# Reviewing nanobody edits against a NarL/FixJ response regulator

The target is a NarL/FixJ family DNA-binding response regulator from Streptomycetaceae.

Target sequence: MTDETTLTVHGERELAARTARLFGETRREFFCAANDLRTWYGFRGAPGRFGDAGAGEHGNEGAGLGAGEGLHARGEIVRRLRARVAGGVTVRKLYTPAVLADEQQRLHLFDVASAGGLVRVRAATLPQEAIVIDRRVMIVAGRHGARGRAFTITTAPALVEGVHALMRATWDAGVPFADYLAREDSGLDAQALAVLRALAAGLTDAAGARRVGMSVRTYRRRVAELMSVLEAGSRFQAGVNASRRGLTGA

Starting nanobody, numbered sequentially along the chain: QLQLVESGGGLVQPGGSLRLSCEASGFTFRYRSMYWYRQAPGKQRELVAFIRSSGRTIYADSVKGRFTISRDNAKNTVYLQMNSLRPEDTAIYYCVTSEREGEYLKGYWGKGTPVTVSS

Computed backbone of the complex, before any changes:
């Protein structure tokens, strides 16, 4: 055990070399916060580049994969995350809305969430970009400089607990990424909205079907689909849920 | 209950085209985002494209301009039109959707349809 509790490293390669063991030894919680994916996933390569350079392994040194995992290694990141979750580790990832504006980052976050990661988005500026592992070690992202981005690795208990508490409070105020996806998937087309309005107007199925211009059988099928989308067990509940989501005022 | 069945894969020469189909059942298709993933031999699964319930589309940079995702809500089917195919597009292609499970996102995967691009 060293008395050196704090270390600053520069660049993703040096960070990765120093932290690989720490990520492999995560037992309880991996908690990551960043403004967007670039902080921990690298920042030079485009996502999705395919290369068959594996035999030479020369790319490992030049790949620039940091402890925050480079963007060009997306598949490996998700595989490692799934293995950690299967082993009982809670993976929490906290971002700002910047990740929602970048389509490639959104695609990656879908993979992360599908692999069992908990992902949240917080509208306010994050107080700290950090990774906290098992509430015992943290990595803090610092400023960019001539030698690349600085990262501070520390096990100092007061600092780790303080930053973790701040990250947890920010997390608790965040919105689950799954909720953003559910909201976007409820984008009802014009026909679905017309059926919803007919329901809200209190029309019978026959009257609603005529108003929307479909058979009563088709109208009833559309109503059943809307109730499923609105997560409603009754038409009254569907109306309440639709109103809560702002769908009935149009 | 939820089922995703891919078809349309096969062997094709570089520069050729294929159209993949995925028939969906067991959920309300028209209100669901649908995704195509692929997994090349020895590599991790990667997201290729997705299509929102609204019809809006997003593509991985590696396929943008060559692949087109589309959906037919009347047939509960999502398609992937793959043009200008390259050997690096060789993979098993999977149709995927997701649903919310509490705070988690649970993914549902088809069995996949193999695509081989070779001269």
């Amino acid at each position: 055990m060293t008395d050196e509790t704090t270390l600053t490293v520069h660049g993703e390669r040096e960070l990765a070399a120093r932290t690989a063991r720490l990520f492999g030894e995560t037992r309880r919680e991996f908690f990551c916060a960043a403004n967007d994916l670039r902080t921990w996933y690298g920042f030079r390569g485009a996502p999705g580049r395919f290369g068959d350079a594996g035999a030479g392994e020369h790319g490992n040194e030049g790949a620039g994969l940091g402890a925050g995992e480079g963007l060009h290694a997306r598949g490996e990141i998700v595989r490692r995350l799934r293995a950690r979750v299967a082993g009982g580790v809670t993976v929490r990832k906290l971002y700002t809305p910047a990740v929602l504006a970048d389509e490639q980052q959104r695609l990656h976050l879908f993979d992360v969430a599908s692999a069992g990661g908990l992902v949240r988005v917080r509208a306010a500026t994050l107080p700290q970009e950090a990774i906290v592992i098992d509430r015992r070690v943290m990595i803090v992202a610092g400023r960019h400089g001539a030698r690349g981005r600085a990262f501070t690795i520390t096990t100092a208990p007061a600092l780790v607990e303080g930053v973790h508490a701040l990250m947890r409070a920010t997390w608790d105020a965040g919105v689950p990424f799954a909720d953003y996806l559910a909201r976007e998937d409820s984008g009802l087309d014009a026909q679905a909205l017309a059926v919803l309005r007919a329901l809200a107007a209190g029309l019978t199925d026959a009257a609603g079907a005529r108003r929307v211009g479909m058979s009563v059988r088709t109208y009833r099928r559309r109503v059943a689909e809307l109730m499923s989308v609105l997560e409603a067990g009754s038409r009254f509940q569907a109306g309440v849920n639709a109103s809560r989501r702002g769908l009935t005022g149009a | 209950q939820l089922q995703l069945v891919e078809s349309g894969g096969g062997l094709v020469q570089p520069g050729g085209s294929l159209r993949l189909s995925c028939e969906a059942s067991g959920f309300t298709f028209r209100y669901r985002s649908m995704y195509w993933y692929r997994q090349a031999p020895g590599k991790q699964r990667e997201l290729v494209a997705f299509i929102r319930s609204s019809g809006r589309t997003i593509y991985a940079d590696s396929v943008k301009g060559r692949f087109t995702i589309s959906r037919d809500n009347a047939k509960n089917t999502v398609y992937l039109q793959m043009n200008s195919l390259r050997p690096e597009d060789t993979a098993i292609y999977y149709c995927v959707t997701s649903e919310r499970e509490g705070e988690y996102l649970k993914g549902y995967w088809g069995k996949g349809t193999p695509v081989t691009v070779s001269s």

All structures and outcomes here come from computation, and none has been measured experimentally.

## 1. Positions 52 and 57

Changing arginine 52 to leucine and threonine 57 to proline, both in CDR2, leaves predicted binding about the same. Arg52 pairs with target Glu103 but sits near the like-charged target Arg106, so its removal may trade an attraction for relief from repulsion. Both new residues only graze the target, and the pose shifts. The starting nanobody remains the working design.

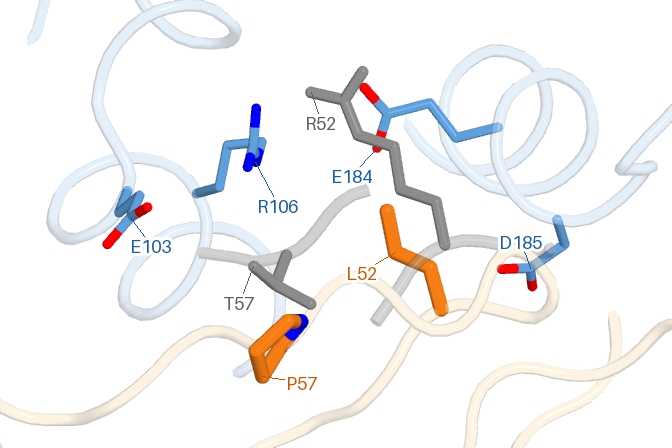
Arginine 52 to leucine and threonine 57 to proline, with old side chains gray, new ones orange, and target Glu103, Arg106, Glu184 and Asp185 blue. In every panel, a dashed line is a polar contact in that particular model; a bond that most other predictions lack is treated as absent in the text.

## 2. Positions 33 and 53

Serine 33 to asparagine in CDR1, with serine 53 to tyrosine in CDR2, is predicted to weaken binding and is dropped. Both serines meet target Asp185, Ser33 through hydrogen bonds. Larger side chains may disturb that arrangement, but the mutant cannot be placed reliably enough to tell.

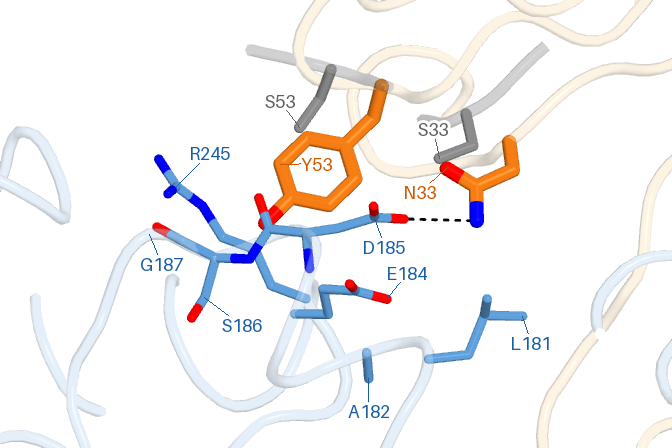
Serine 33 to asparagine and serine 53 to tyrosine near target Glu184, Asp185 and Arg245.

## 3. Positions 103 and 104

With glutamate 103 to aspartate and tyrosine 104 to arginine in CDR3, predicted binding is essentially unchanged. Despite a shifted pose, the shorter acid keeps the salt bridge to target Arg120. Binder Arg104 still lies against target Leu118 and hydrogen-bonds to the backbone of target Gly116. Neither edit is kept.

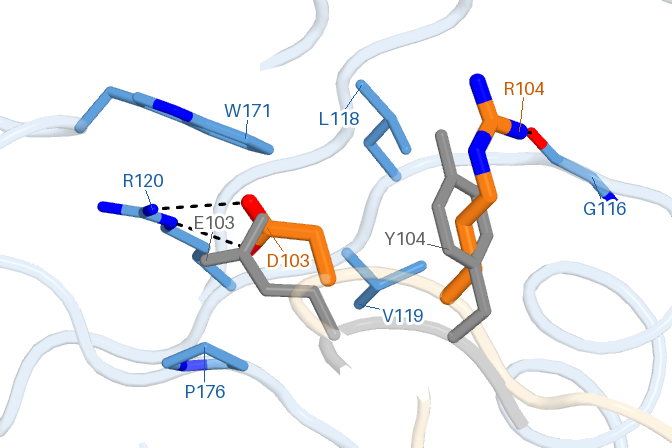
Glutamate 103 to aspartate and tyrosine 104 to arginine beside target Gly116, Leu118 and Arg120.

## 4. Positions 52 and 106

Arginine 52 to lysine in CDR2 and lysine 106 to glutamate in CDR3 are together expected to hurt greatly, so both are discarded. Lysine retains the charge that pairs with target Glu103, and binder Lys106 has no stable contact to lose. With no dependable pose for the mutant, the contacts leave this loss unexplained.

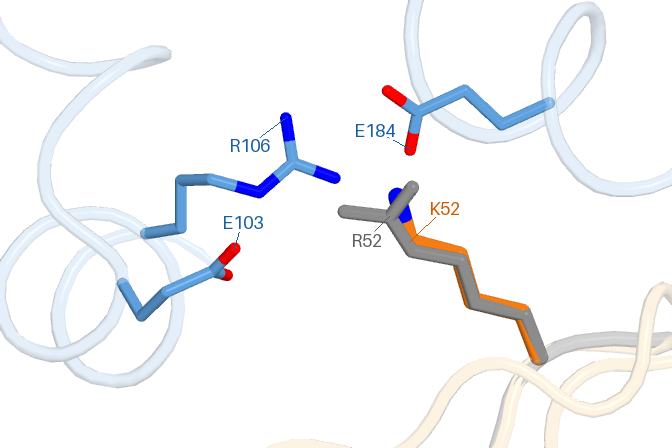
Arginine 52 to lysine, overlaid on the working design's pose, near target Glu103, Arg106 and Glu184.

## 5. Positions 59 and 103

This mutant changes tyrosine 59 to phenylalanine in CDR2 and glutamate 103 to tyrosine in CDR3. Predicted binding is sharply reduced, and the working design stands. Binder Tyr59 has no lasting contact, whereas binder Glu103 pairs with target Arg120. Losing that acid is the likelier cause, though the mutant's placement is uncertain.

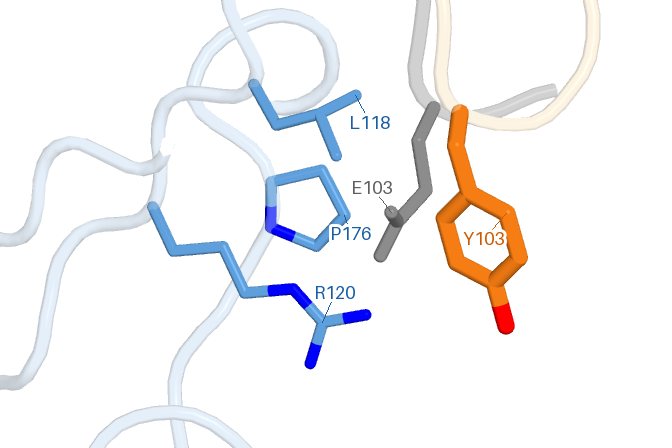
Glutamate 103 to tyrosine beside target Leu118, Arg120 and Pro176.

## 6. Positions 52 and 105

Arginine 52 to leucine in CDR2, now with leucine 105 to isoleucine in CDR3, is predicted to strengthen binding, and both enter the working design. Leu52 rests against target Glu184, while binder Arg56 gains a salt bridge there and binder Ser53 a backbone hydrogen bond to target Asp185. Ile105 keeps target Phe110 and Ala113 but exchanges Leu181 for Ala178. Since Leu52 brings no gain in mutant 1, the benefit may depend on the combination.

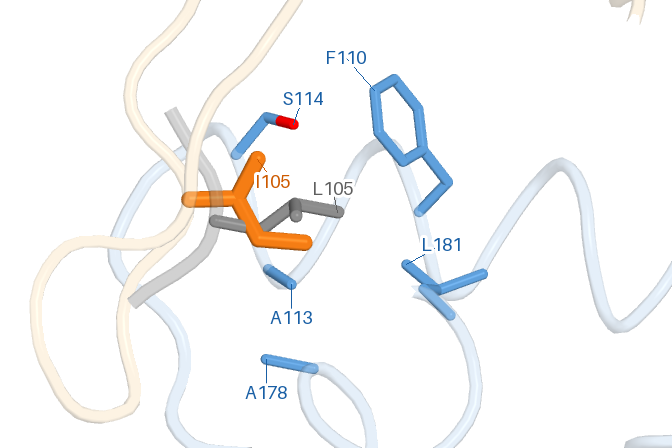
Leucine 105 to isoleucine among target Phe110, Ala113, Ala178 and Leu181.

## 7. Positions 35 and 105

Changing tyrosine 35 to leucine in CDR1 and returning isoleucine 105 to leucine is expected to enhance affinity. Both edits are carried forward. The smaller Leu35 still touches target Phe110, while Leu105 adds contact with target Ser114 and a backbone-to-backbone hydrogen bond with target Ala113. Binder Gln44 also gains a hydrogen bond to target Glu76. The two leucines may seat the nanobody better against the target's Phe110 helix.

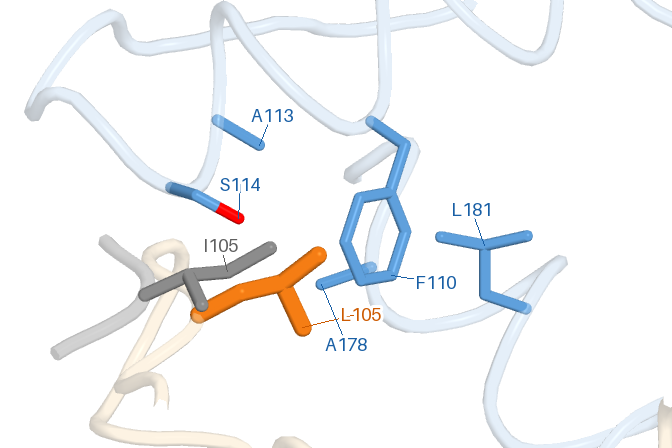
Isoleucine 105 to leucine among target Phe110, Ala113, Ser114 and Ala178.

## 8. Positions 33 and 100

Serine 33 to lysine in CDR1 plus arginine 100 to aspartate in CDR3 is predicted to destabilize the complex severely and is set aside. No trustworthy pose emerges. Plausibly, lysine cannot reproduce the serine's close hydrogen bonding to target Asp185, while Asp100 turns a salt bridge with target Asp179 into repulsion.

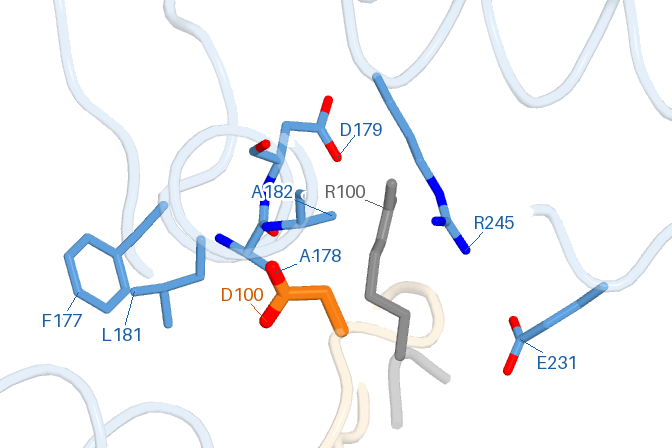
Arginine 100 to aspartate, overlaid on the working design's pose, near target Ala178 and Asp179.

## 9. Positions 98 and 103

After the CDR3 edits serine 98 to phenylalanine and glutamate 103 to leucine, predicted binding is much reduced, and neither is retained. Phe98 preserves contact with target Phe110, but Leu103 only brushes target Leu118 and Arg120. As in mutant 5, the binder loses the acid that pairs with that arginine, which makes the missing salt bridge the leading explanation.

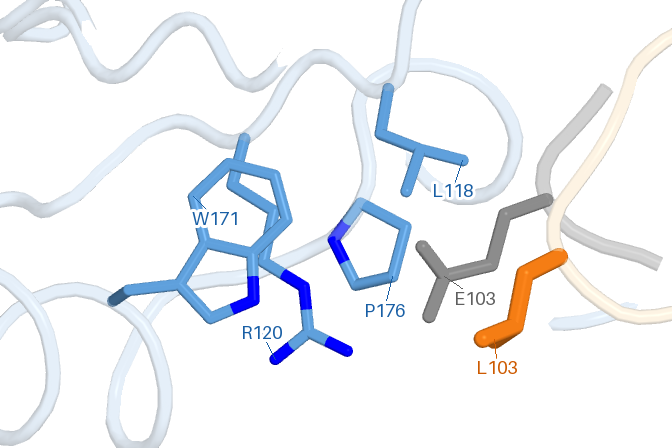
Glutamate 103 to leucine beside target Leu118, Arg120, Trp171 and Pro176.

## 10. Positions 57 and 98

Threonine 57 to proline in CDR2 and serine 98 to tyrosine in CDR3 are predicted to stabilize the complex, giving a new working design. Tyr98 lies against target Phe110 and hydrogen-bonds to target Asp185, so a ring tipped with a hydroxyl seems well matched to this mixed surface. Pro57, like the threonine, only skims target Glu103, although it could contribute by stiffening its loop.

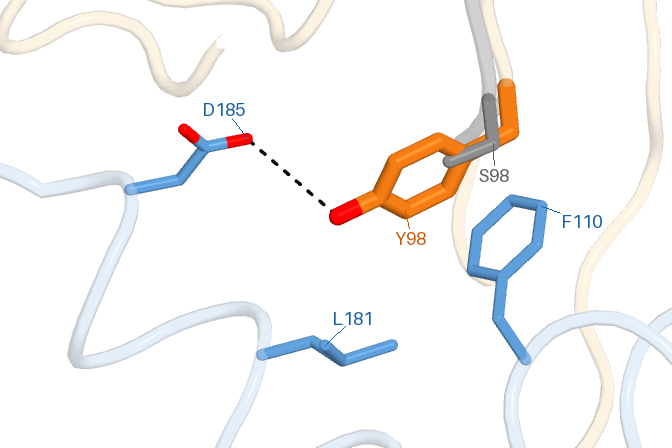
Serine 98 to tyrosine with target Phe110, Leu181 and Asp185.

## 11. Positions 50 and 53

Two CDR2 edits, phenylalanine 50 to glutamine and serine 53 to aspartate, are expected to reduce affinity substantially and are rejected. Polar Gln50 gives up most of the ring's hydrophobic contact with target Leu107 and Phe110. Asp53 finds a salt bridge with target Arg245 but loses the serine's hydrogen bonds to target Asp185. Either loss could outweigh the new charge pair.

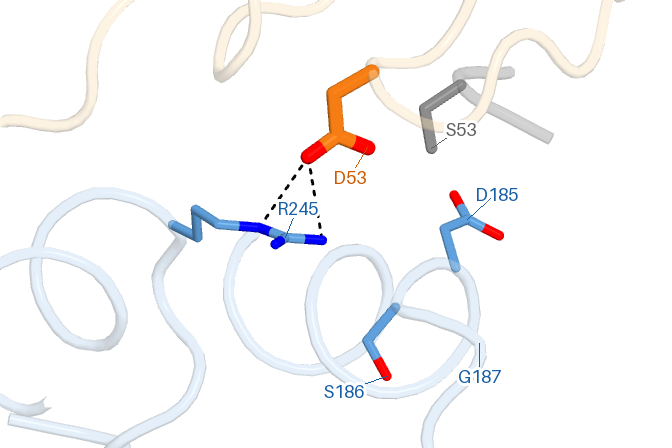
Serine 53 to aspartate near target Asp185 and Arg245.

## 12. Positions 57 and 59

Proline 57 to serine with tyrosine 59 to serine, both in CDR2, is expected to hurt, so the working design stays. Ser57 loses only a glancing contact, and Ser59 keeps the backbone hydrogen bond to target Gln104. Contacts disappear elsewhere, including binder Leu47 against target Phe110, which may reflect a looser CDR2.

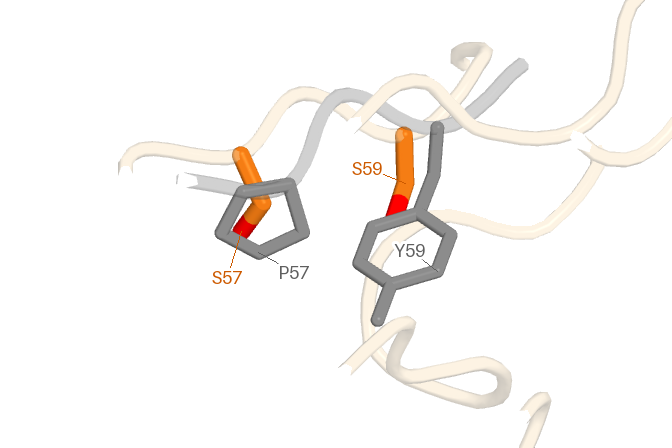
Proline 57 to serine and tyrosine 59 to serine, with no target residue near enough to draw.

## 13. Positions 52 and 100

Reverting leucine 52 to arginine in CDR2 while changing arginine 100 to tryptophan in CDR3 is predicted to weaken binding greatly. Arg52 again approaches target Arg106, this time without a compensating salt bridge. Trp100 touches target Ala178 and Leu181 but forfeits the salt bridge to Asp179 and the hydrogen bond to the Gly246 backbone. Both edits probably worsen the charge match, and both are dropped.

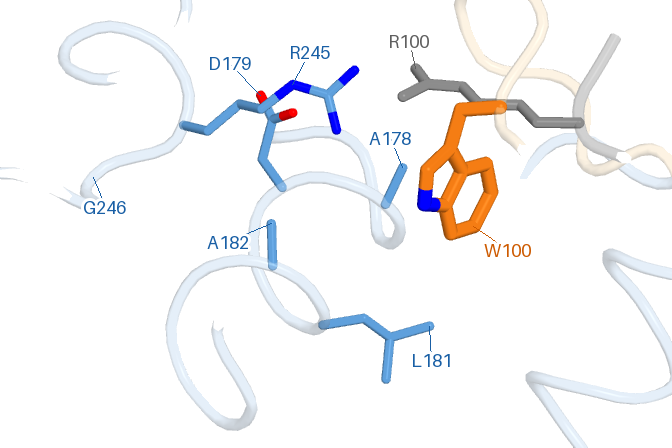
Arginine 100 to tryptophan near target Ala178, Asp179, Leu181 and Gly246.

## 14. Positions 53 and 104

Serine 53 to lysine in CDR2 and tyrosine 104 to valine in CDR3 leave predicted binding roughly level and are not adopted. Lys53 keeps a backbone hydrogen bond to target Asp185 but nears the positive target Arg245. Val104 holds target Gly116 and loses Leu118. A regained backbone hydrogen bond between binder Leu105 and target Ala113 may offset these costs.

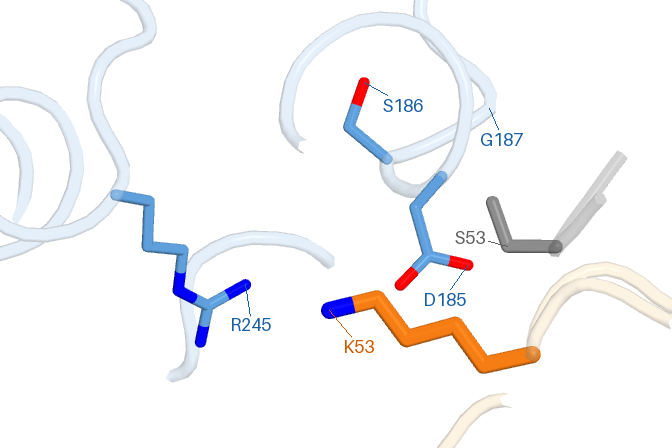
Serine 53 to lysine near target Asp185 and Arg245.

## 15. Positions 28 and 31

In CDR1, threonine 28 to tyrosine with tyrosine 31 to asparagine is expected neither to help nor to hurt appreciably. Asn31 loses the hydrogen bond to the backbone of target Val229 and most contact with target Glu231 and Arg245. Tyr28 newly reaches that glutamate, perhaps compensating. The working design is retained.

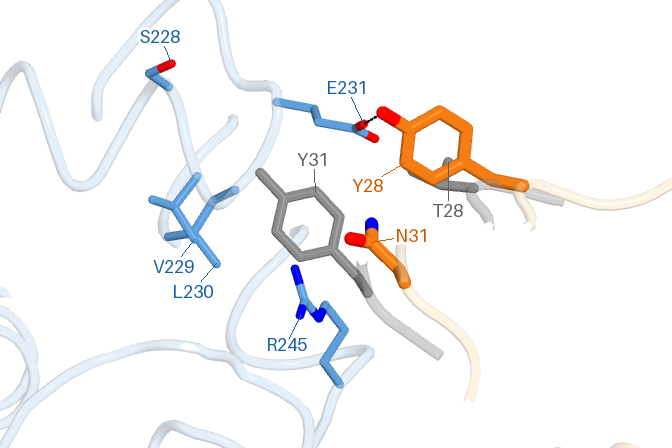
Threonine 28 to tyrosine and tyrosine 31 to asparagine near target Val229, Glu231 and Arg245.

## 16. Positions 31 and 104

For tyrosine 31 to arginine in CDR1 and tyrosine 104 to arginine in CDR3, predicted binding is about unchanged, and neither is carried forward. Arg31 replaces the tyrosine's contacts with a salt bridge to target Glu231, apparently an even trade. Arg104 keeps contact with target Gly116 and Leu118 and adds the hydrogen bond seen in mutant 3.

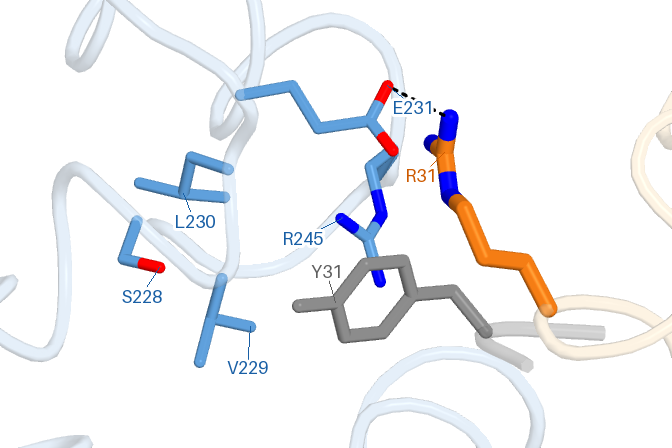
Tyrosine 31 to arginine near target Val229, Glu231 and Arg245.

## 17. Positions 30 and 56

Arginine 30 to lysine in CDR1 and arginine 56 to glutamate in CDR2 are expected to reduce affinity and are left out. Lys30 loses the salt bridge to target Glu231. Glu56 removes a like-charge approach to target Arg106 but scarcely touches it, and gives up the salt bridge to target Glu103. The two lost pairs seem to outweigh that relief.

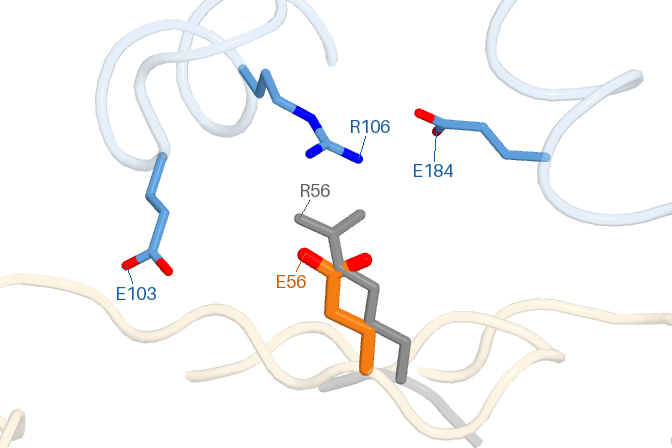
Arginine 56 to glutamate near target Glu103, Arg106 and Glu184.

## The resulting design and what the target favors

The best design overall is mutant 10, whose predicted binding is greatly improved over the start. It carries tyrosine 35 to leucine, arginine 52 to leucine, threonine 57 to proline and serine 98 to tyrosine.

Final sequence: QLQLVESGGGLVQPGGSLRLSCEASGFTFRYRSMLWYRQAPGKQRELVAFILSSGRPIYADSVKGRFTISRDNAKNTVYLQMNSLRPEDTAIYYCVTYEREGEYLKGYWGKGTPVTVSS

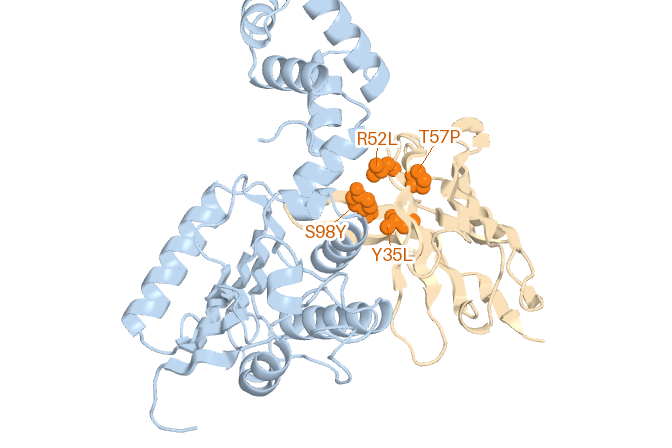
The final complex, with the target pale blue, the binder pale orange and side chains that differ from the start as orange spheres.

The predictions favor hydrophobic cover over target Leu107 and Phe110, supplied by binder Leu35, Leu47, Phe50, Tyr98 and Leu105. Beside that patch, they favor hydrogen-bond donors for target Asp185, here binder Ser33, Ser53 and Tyr98.

Around this core, they favor complementary charges: an acid at binder position 103, either glutamate or aspartate, for target Arg120, and arginines at binder positions 30, 56 and 100 for target Glu231, Glu103 and Asp179 respectively. Binder positions 31 and 104 accept varied side chains.

Because every mutant pairs two edits, preferences at single positions remain inferences. On the binder, the predictions argue against removing the acid at 103, replacing Arg100 or Ser33, making position 50 polar, or putting a positive charge back at 52 beside target Arg106.